The binder covered a largely loop-lined surface of a bacterial DUF985 domain-containing protein, where prolines and other nonpolar side chains lay among glutamates. Two helices of the 87-residue minibinder, its second and third, faced this surface. Structures and changes in binding were all computed, and none was checked by measurement.

Target sequence: MTADEVIALLGLVPHPEGGHFRETFRDPTEVAPGRAASTAIYFLLAKGERSHWHRVDAAEVWHWHGGAPLRLSVAADRATPETVTLGQNLAAGERPQAVVPAHAWQAAESLGDWTLVGCTVAPGFSFETFELAPPDFAP

Starting binder sequence: QEEIEEELKEIFKELFDEFKEEYYELRKEYEENGKSEQELFYKIFYLFNQKMKELYKEFKENNPDQIGLFKEEMEEFFKRFIKLLQQ

The two are predicted to dock like this:
């Protein structure tokens, strides 16, 4: 199954950070006016694509679902980036789940033809609290 | 509320026209310099993100009980912009 086939099958659209996504859940419970208690998306990165450096004002959990392993990079403000490999091969040190703390910079890339993940955010994702780094940003 | 909604729609309409022009200018520049479509999309989304945060901050200060209207217009803008980029 190709990246384009997965995108079409799941109805994914381009994401501002890079890659393709679709929101699959927005909690009808709100923790503040206009702020859902949680949200979830499908997110896909194909070969050569990046989730560019970005941050949100809430903790985000990445859940590996399929395809190749994914390199997730996390940098607290002004800290050296650290990486984790998301995937199913536990013996090789891959983990299927990782948490990015609120306000930490994050970036990602697939280590193969494509990777499909879920991303959950609580409190729920709100585009106005999402920040893309400038294109020449390097933490 | 209805007056605020109409003002917001006009603001987002003008903003879309501005970003469409910026997108076409950046697209030409990026093609001429051999830069990828992904780099182009990242640049334009960065500019969009910066502008939306500025507008949201100002709108929230002046209309804190109308945040839902701003979010609706921003989401419609984003959908229109995605369609533009897919052409």
């Amino acid at each position: 199954m190709t990246a384009d086939e997965v995108i079409a099958l799941l109805g994914l659209v381009p994401h501002p950070e890079g890659g393709h996504f679709r929101e699959t859940f927005r909690d009808p419970t709100e923790v503040a006016p206009g702020r859902a208690a949680s949200t979830a998306i499908y997110f896909l990165l194909a070969k050569g694509e990046r989730s560019h450096w970005h941050r949100v004002d809430a903790a985000e959990v990445w859940h590996w679902h399929g395809g190749a392993p994914l390199r997730l990079s996390v940098a607290a403000d002004r800290a050296t980036p650290e990486t984790v490999t998301l995937g199913q091969n536990l013996a090789a040190g891959e983990r299927p789940q990782a948490v990015v703390p609120a306000h930490a910079w994050q970036a990602a890339e697939s280590l193969g033809d494509w990777t499909l993940v879920g991303c959950t955010v609580a409190p729920g994702f709100s585009f106005e609290t999402f920040e893309l780094a400038p294109p020449d940003f390097a933490p | 509320q209805e007056e605020i909604e109409e003002e917001l729609k006009e603001i987002f309409k003008e903003l879309f026209d501005e970003f469409k022009e910026e997108y076409y200018e950046l697209r030409k520049e990026y093609e001429e310099n051999g830069k990828s479509e992904q780099e182009l999309f990242y640049k334009i989304f960065y500019l969009f993100n910066q502008k939306m945060k500025e507008l949201y901050k100002e709108f929230k200060e002046n209309n804190p009980d109308q945040i839902g209207l701003f979010k609706e217009e921003m989401e419609e803008f984003f959908k229109r912009f995605i369609k533009l980029l897919q052409q």

The first mutant changed F to Y at position 45, in the binder's second helix, and with it the binder was predicted to bind less tightly. F45 had rested on the target's P16, whereas the mutant had no reliable pose. The added hydroxyl may have been too polar or bulky for that spot.

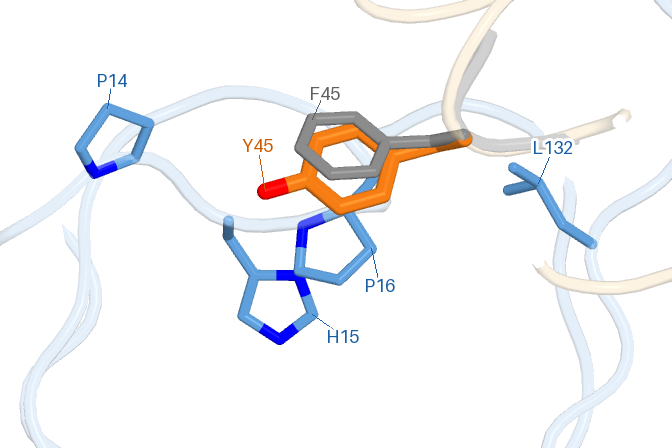
F to Y at position 45 beside target P14, H15, P16 and L132, with the old side chain gray, the new one orange and target residues blue. Throughout, dashed lines are the polar contacts of just the one model drawn; some don't hold up in repeat predictions, and the text doesn't count them.

Once F to D at position 45, K to L at position 53 and K to A at position 71 were introduced, the binder became far weaker in prediction. No pose could be trusted. The mutations put a charge where F45 had met target P16, and removed lysines that had paired with target E131 and E128. Any of these could have mattered.

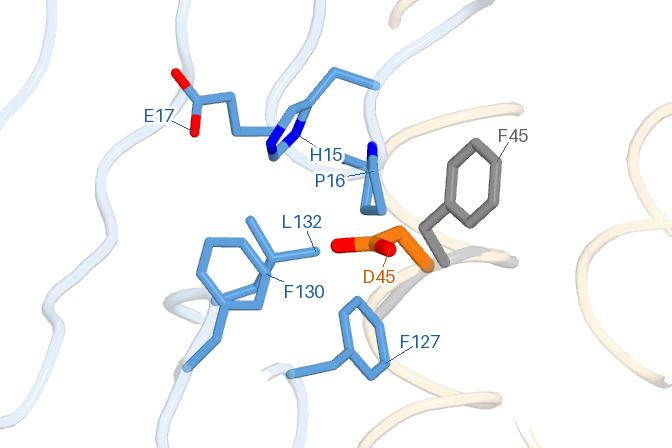
F to D at position 45, laid onto the earlier design's pose, near target P16, F127, F130 and L132.

The mutant with Y to D at position 42, F to M at position 45, Y to N at position 56 and F to L at position 78 roughly paralleled the working design in predicted binding. The pose shifted. Binder D42 kept target H52 and P135 but lost L132 and the tyrosine's backbone hydrogen bonds. Binder M45 and L78 still met target P16, and N56 hydrogen-bonded to target E128. A new salt bridge from binder K60 to E128 may have offset some losses. The starting design stayed in place.

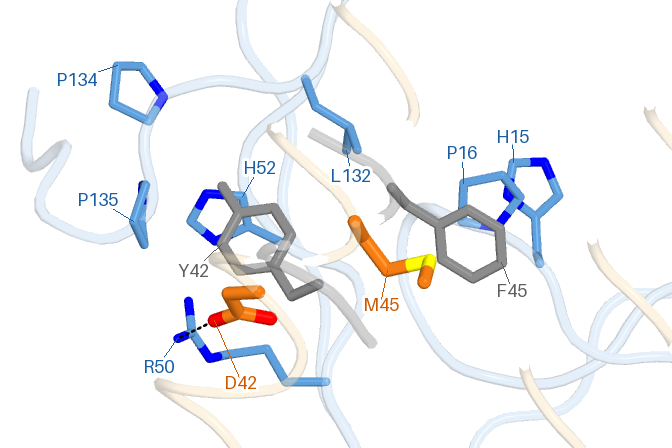
Y to D at position 42 and F to M at position 45, near target P16, H52, L132 and P135.

Modeling suggested that, upon Y to I at position 42, E to K at position 61 and F to I at position 78, the binder gained affinity. Binder I42 lay against target H52 and P135, without the tyrosine's hydrogen bonds. In the third helix, I78 traded target P16 and F21 for F127, while binder K61 made no lasting contact. Compact hydrophobic side chains may have fitted better, though no single mutation could be credited. This became the working design.

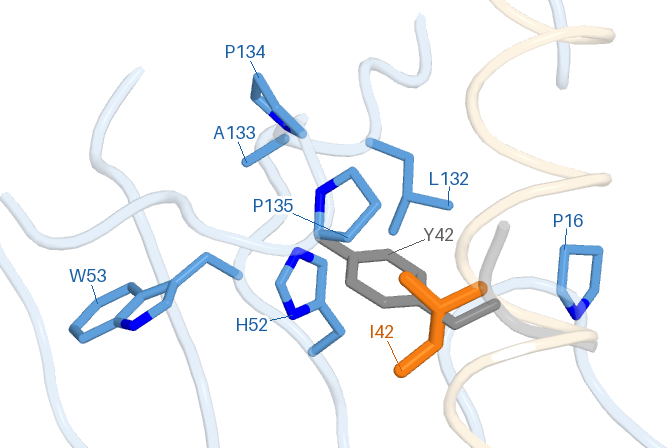
Y to I at position 42, near target H52, L132, A133, P134 and P135.

With G to R at position 68, the binder appeared in the model to bind more tightly. The glycine, in the third helix, had made no steady contact, but the arginine reached target E30 and formed a salt bridge. That added charge pair probably explained the gain, and the mutation was kept.

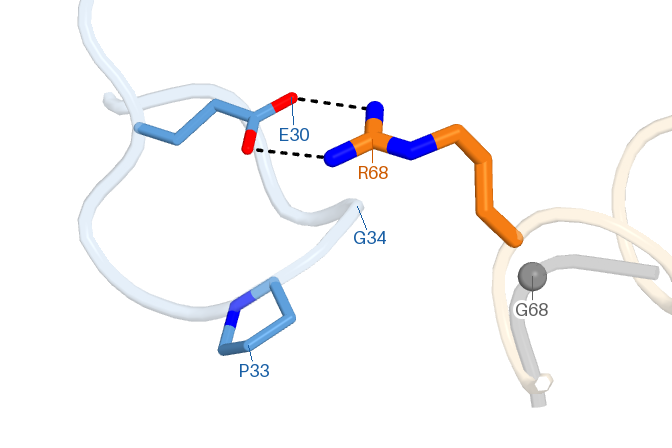
G to R at position 68, near target E30, P33 and G34.

Once K to Y at position 71 was introduced, the binder became a much weaker predicted binder. The lysine had formed a salt bridge with target E128 and a hydrogen bond to the backbone of G34. The tyrosine touched both and hydrogen-bonded to E128, but could not pair charges. Binder Y46 also came off target L132 and P135, suggesting that the ring disturbed the wider fit.

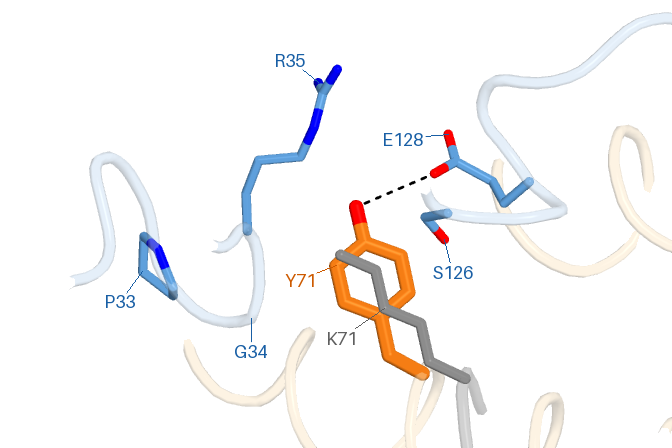
K to Y at position 71, near target G34, S126 and E128.

The mutant with E to D at position 75 about matched the working design in computed binding. The glutamate had only grazed target R26, and the aspartate only grazed target F127, so little seemed at stake. It was not adopted.

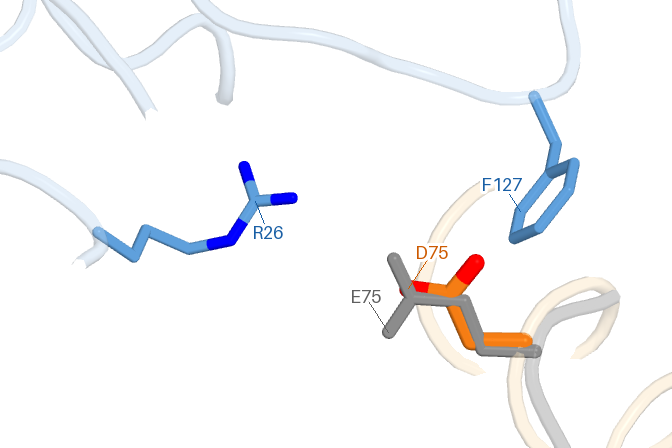
E to D at position 75, near target R26 and F127.

Modeling suggested that, upon K to Y at position 43, I to P at position 67, M to N at position 74 and E to D at position 75, the binder gained affinity. Binder Y43 took over the contact with target P135, and P67, in a binder loop, made a new one with target P33. Binder N74 gave up target F127 but hydrogen-bonded to E128, while D75 sat near that glutamate's like charge. Ring packing on the prolines may have helped, but the contributions were not separated. All four were carried forward.

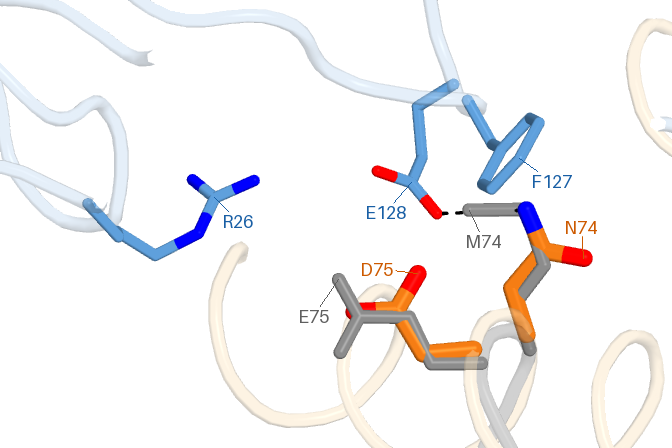
M to N at position 74 and E to D at position 75, near target R26, F127 and E128.

With K to A at position 71, predicted binding was less tight. By now the lysine had no salt bridge and lay near the like charge of target R26, yet it still pressed against E128. The alanine scarcely reached E128, and binder F41 left target H15 and P16. The lysine's long chain thus seemed useful in itself.

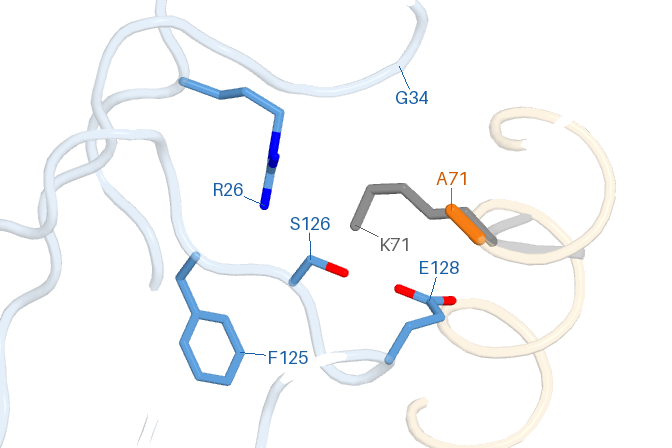
K to A at position 71, near target R26, G34 and E128.

Once N to L at position 49, Y to R at position 56, F to V at position 70 and I to T at position 82 were introduced, the modeled binder became far weaker. Binder N49 had hydrogen-bonded to the backbone of target F130 and L132, which leucine could only lean on. Binder V70 lost target E128, R56 hydrogen-bonded to that residue's backbone, and T82 stayed on target P14. The missing asparagine bonds were one plausible cause among several.

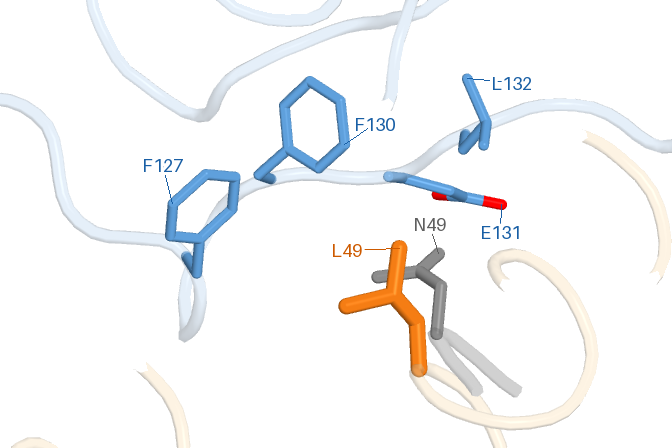
N to L at position 49, near target F127, F130, E131 and L132.

The mutant with F to M at position 45 ran about level with the working design in predicted binding. Methionine, also nonpolar, preserved the contact with target P16, apparently all that this position supplied here. F45 was retained.

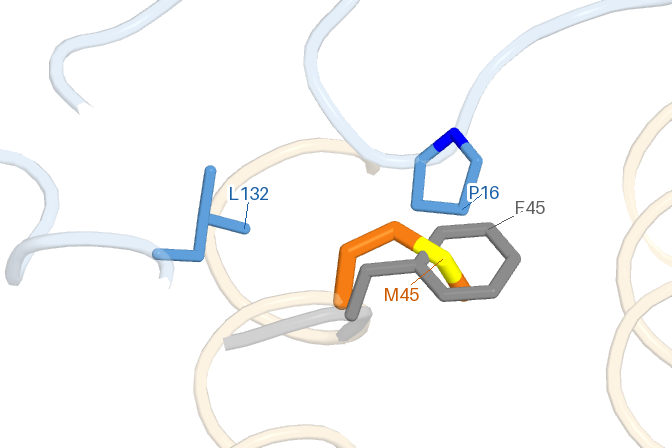
F to M at position 45, near target P16 and L132.

Modeling suggested that, upon Y to R at position 56 alone, the binder gained affinity. The tyrosine had simply lain against target E128, and the arginine added a salt bridge to that packing. Binder I42 also reached target L132, and F45 extended to F130 and L132, although binder F41 left H15 and P16. Both charge pairing and this reseating may have contributed. R56 joined the working design.

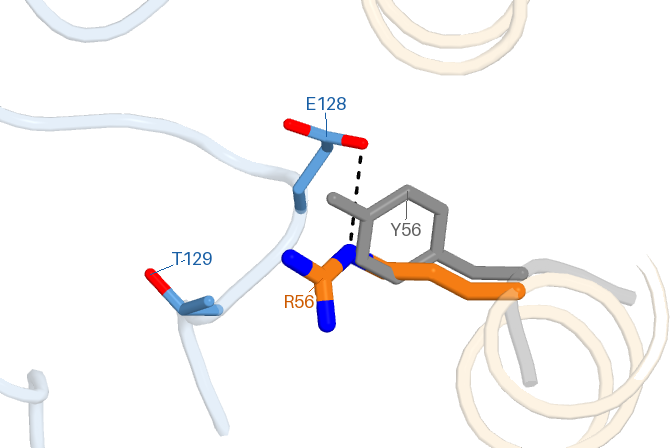
Y to R at position 56, near target E128 and T129.

With F to M at position 45 in this new background, the binder appeared in the model to bind less tightly. F45 now spanned target P16, F130 and L132, but methionine met only P16. The previously neutral mutation probably became costly because the ring had acquired more to do.

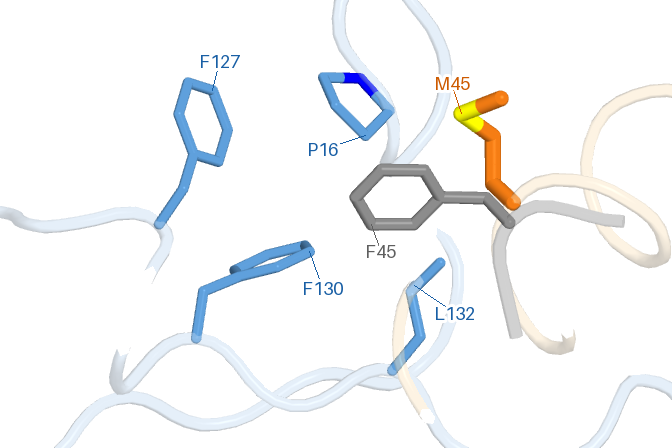
F to M at position 45, near target P16, F127, F130 and L132.

Once I to P at position 42, Y to R at position 46, F to Y at position 70 and I to T at position 78 were introduced, predicted binding became far weaker. No dependable pose emerged. Binder I42 and Y46 had covered target L132 and P135, F70 had met target E128, and I78 target F127. Proline may have distorted the helix, and the more polar replacements may have suited their sites poorly.

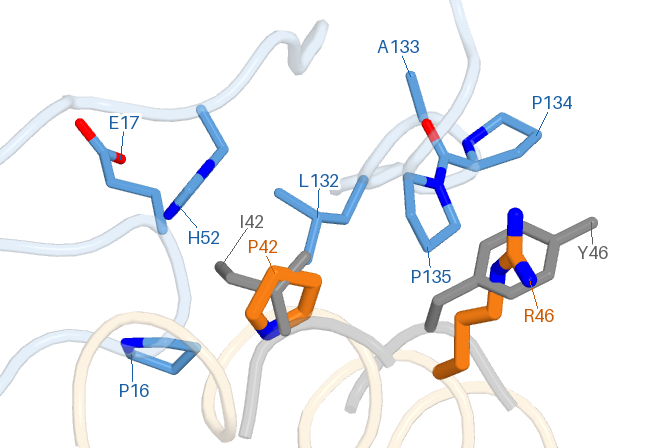
I to P at position 42 and Y to R at position 46, near target H52, L132, P134 and P135.

The mutant with F to Y at position 45, R to Y at position 56, R to F at position 68 and Q to Y at position 86 greatly underperformed the working design in computed binding. Its placement was uncertain. It gave up the arginines that paired with target E128 and E30, repeated an unfavorable mutation at position 45, and replaced a glutamine that had touched target V13 and P14. Their shares of the loss were unresolved.

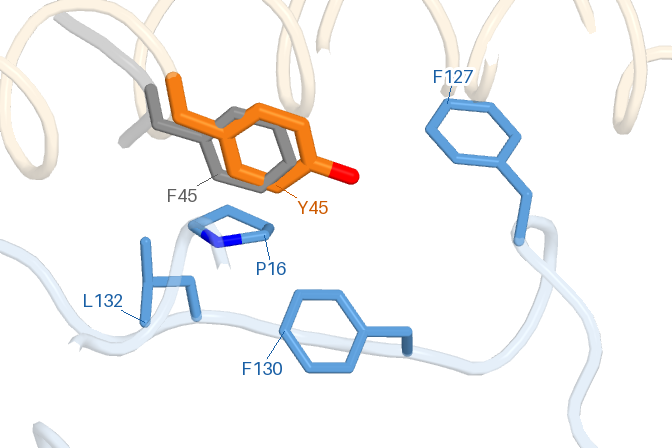
F to Y at position 45, near target P16, F127, F130 and L132.

Modeling suggested that, upon Q to H at position 38, R to Y at position 56, K to Y at position 71 and L to I at position 85, the binder lost much affinity. Binder H38, like the glutamine, only brushed the target. Both tyrosines lay on target E128, but the salt bridge from position 56 was gone, and binder I85 lost target P14. The result agreed with the earlier single mutations at positions 56 and 71.

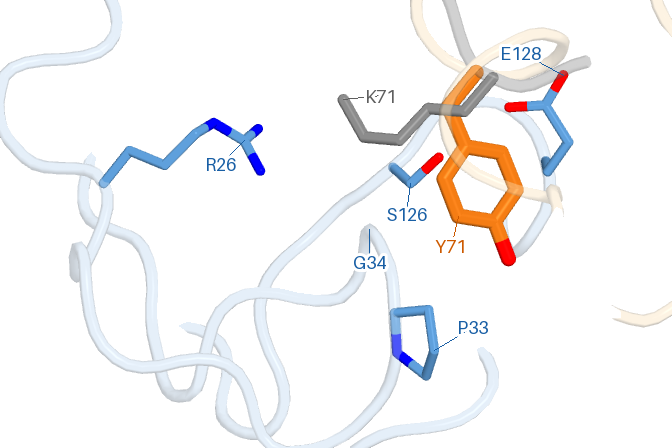
K to Y at position 71, near target R26, G34 and E128.

With I to T at position 82, predicted binding was far less tight. The isoleucine, late in the third helix, had covered target V13 and F21. The smaller, polar threonine met P14 instead, and binder F81 and L85 lost target P16 and P14. Position 82 seemed to anchor a hydrophobic cluster, which might also partly explain the earlier loss with T82.

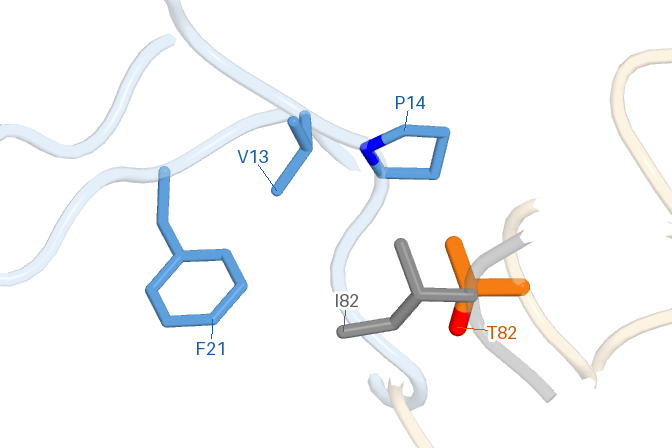
I to T at position 82, near target V13, P14 and F21.

Once Y to R at position 43, F to M at position 45 and K to A at position 71 were introduced, the binder became weaker in the model. Binder R43 kept target P135, M45 again missed target F130 and L132, and A71 exchanged target G34 for E128. The latter two mutations had each been unfavorable alone, so the effect of R43 remained unclear.

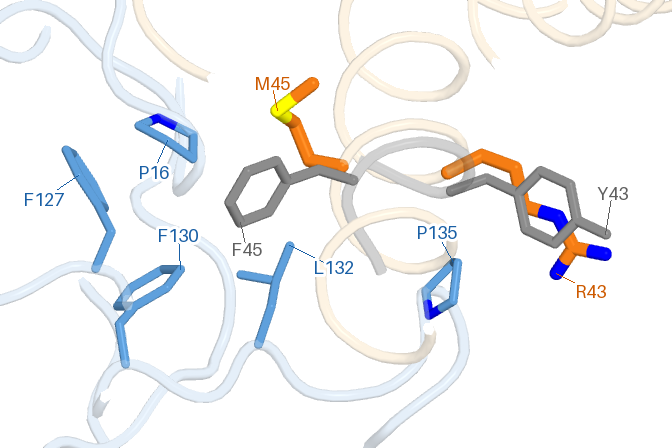
F to M at position 45 and Y to R at position 43, near target P16, F130, L132 and P135.

The best design overall was the one reached with Y to R at position 56. It carried the new residues I42, Y43, R56, K61, P67, R68, N74, D75 and I78, had a confidently modeled interface, and was predicted to bind far better than the start.

Final binder sequence: QEEIEEELKEIFKELFDEFKEEYYELRKEYEENGKSEQELFIYIFYLFNQKMKELRKEFKKNNPDQPRLFKEENDEFIKRFIKLLQQ

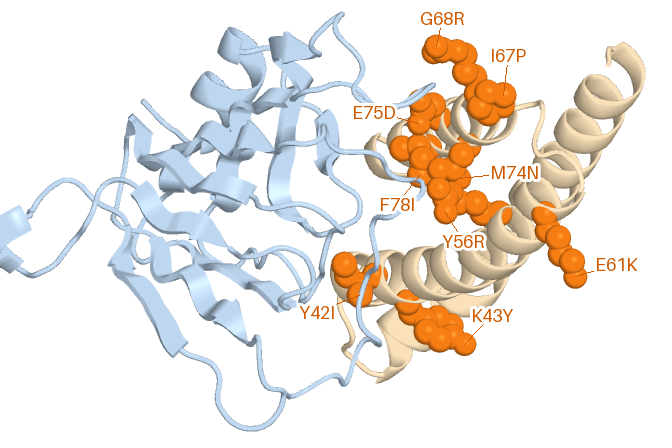
The whole final complex, with the target pale blue, the binder pale orange and side chains that differ from the start as orange spheres.

The predictions favored hydrophobic packing at the center, with positive side chains reaching the surrounding glutamates. Single mutations best supported phenylalanine at binder position 45 against target P16, F130 and L132, isoleucine at 82 against V13 and F21, arginines at 56 and 68 for E128 and E30, and lysine at 71 beside G34. Less directly, the models favored binder I42, Y43 and Y46 around target P135, I78 on F127, and N49 bonded to the backbone of F130 and L132. They argued against tyrosine or, in the final fit, methionine at 45, tyrosine or alanine at 71, threonine at 82, and giving up either arginine.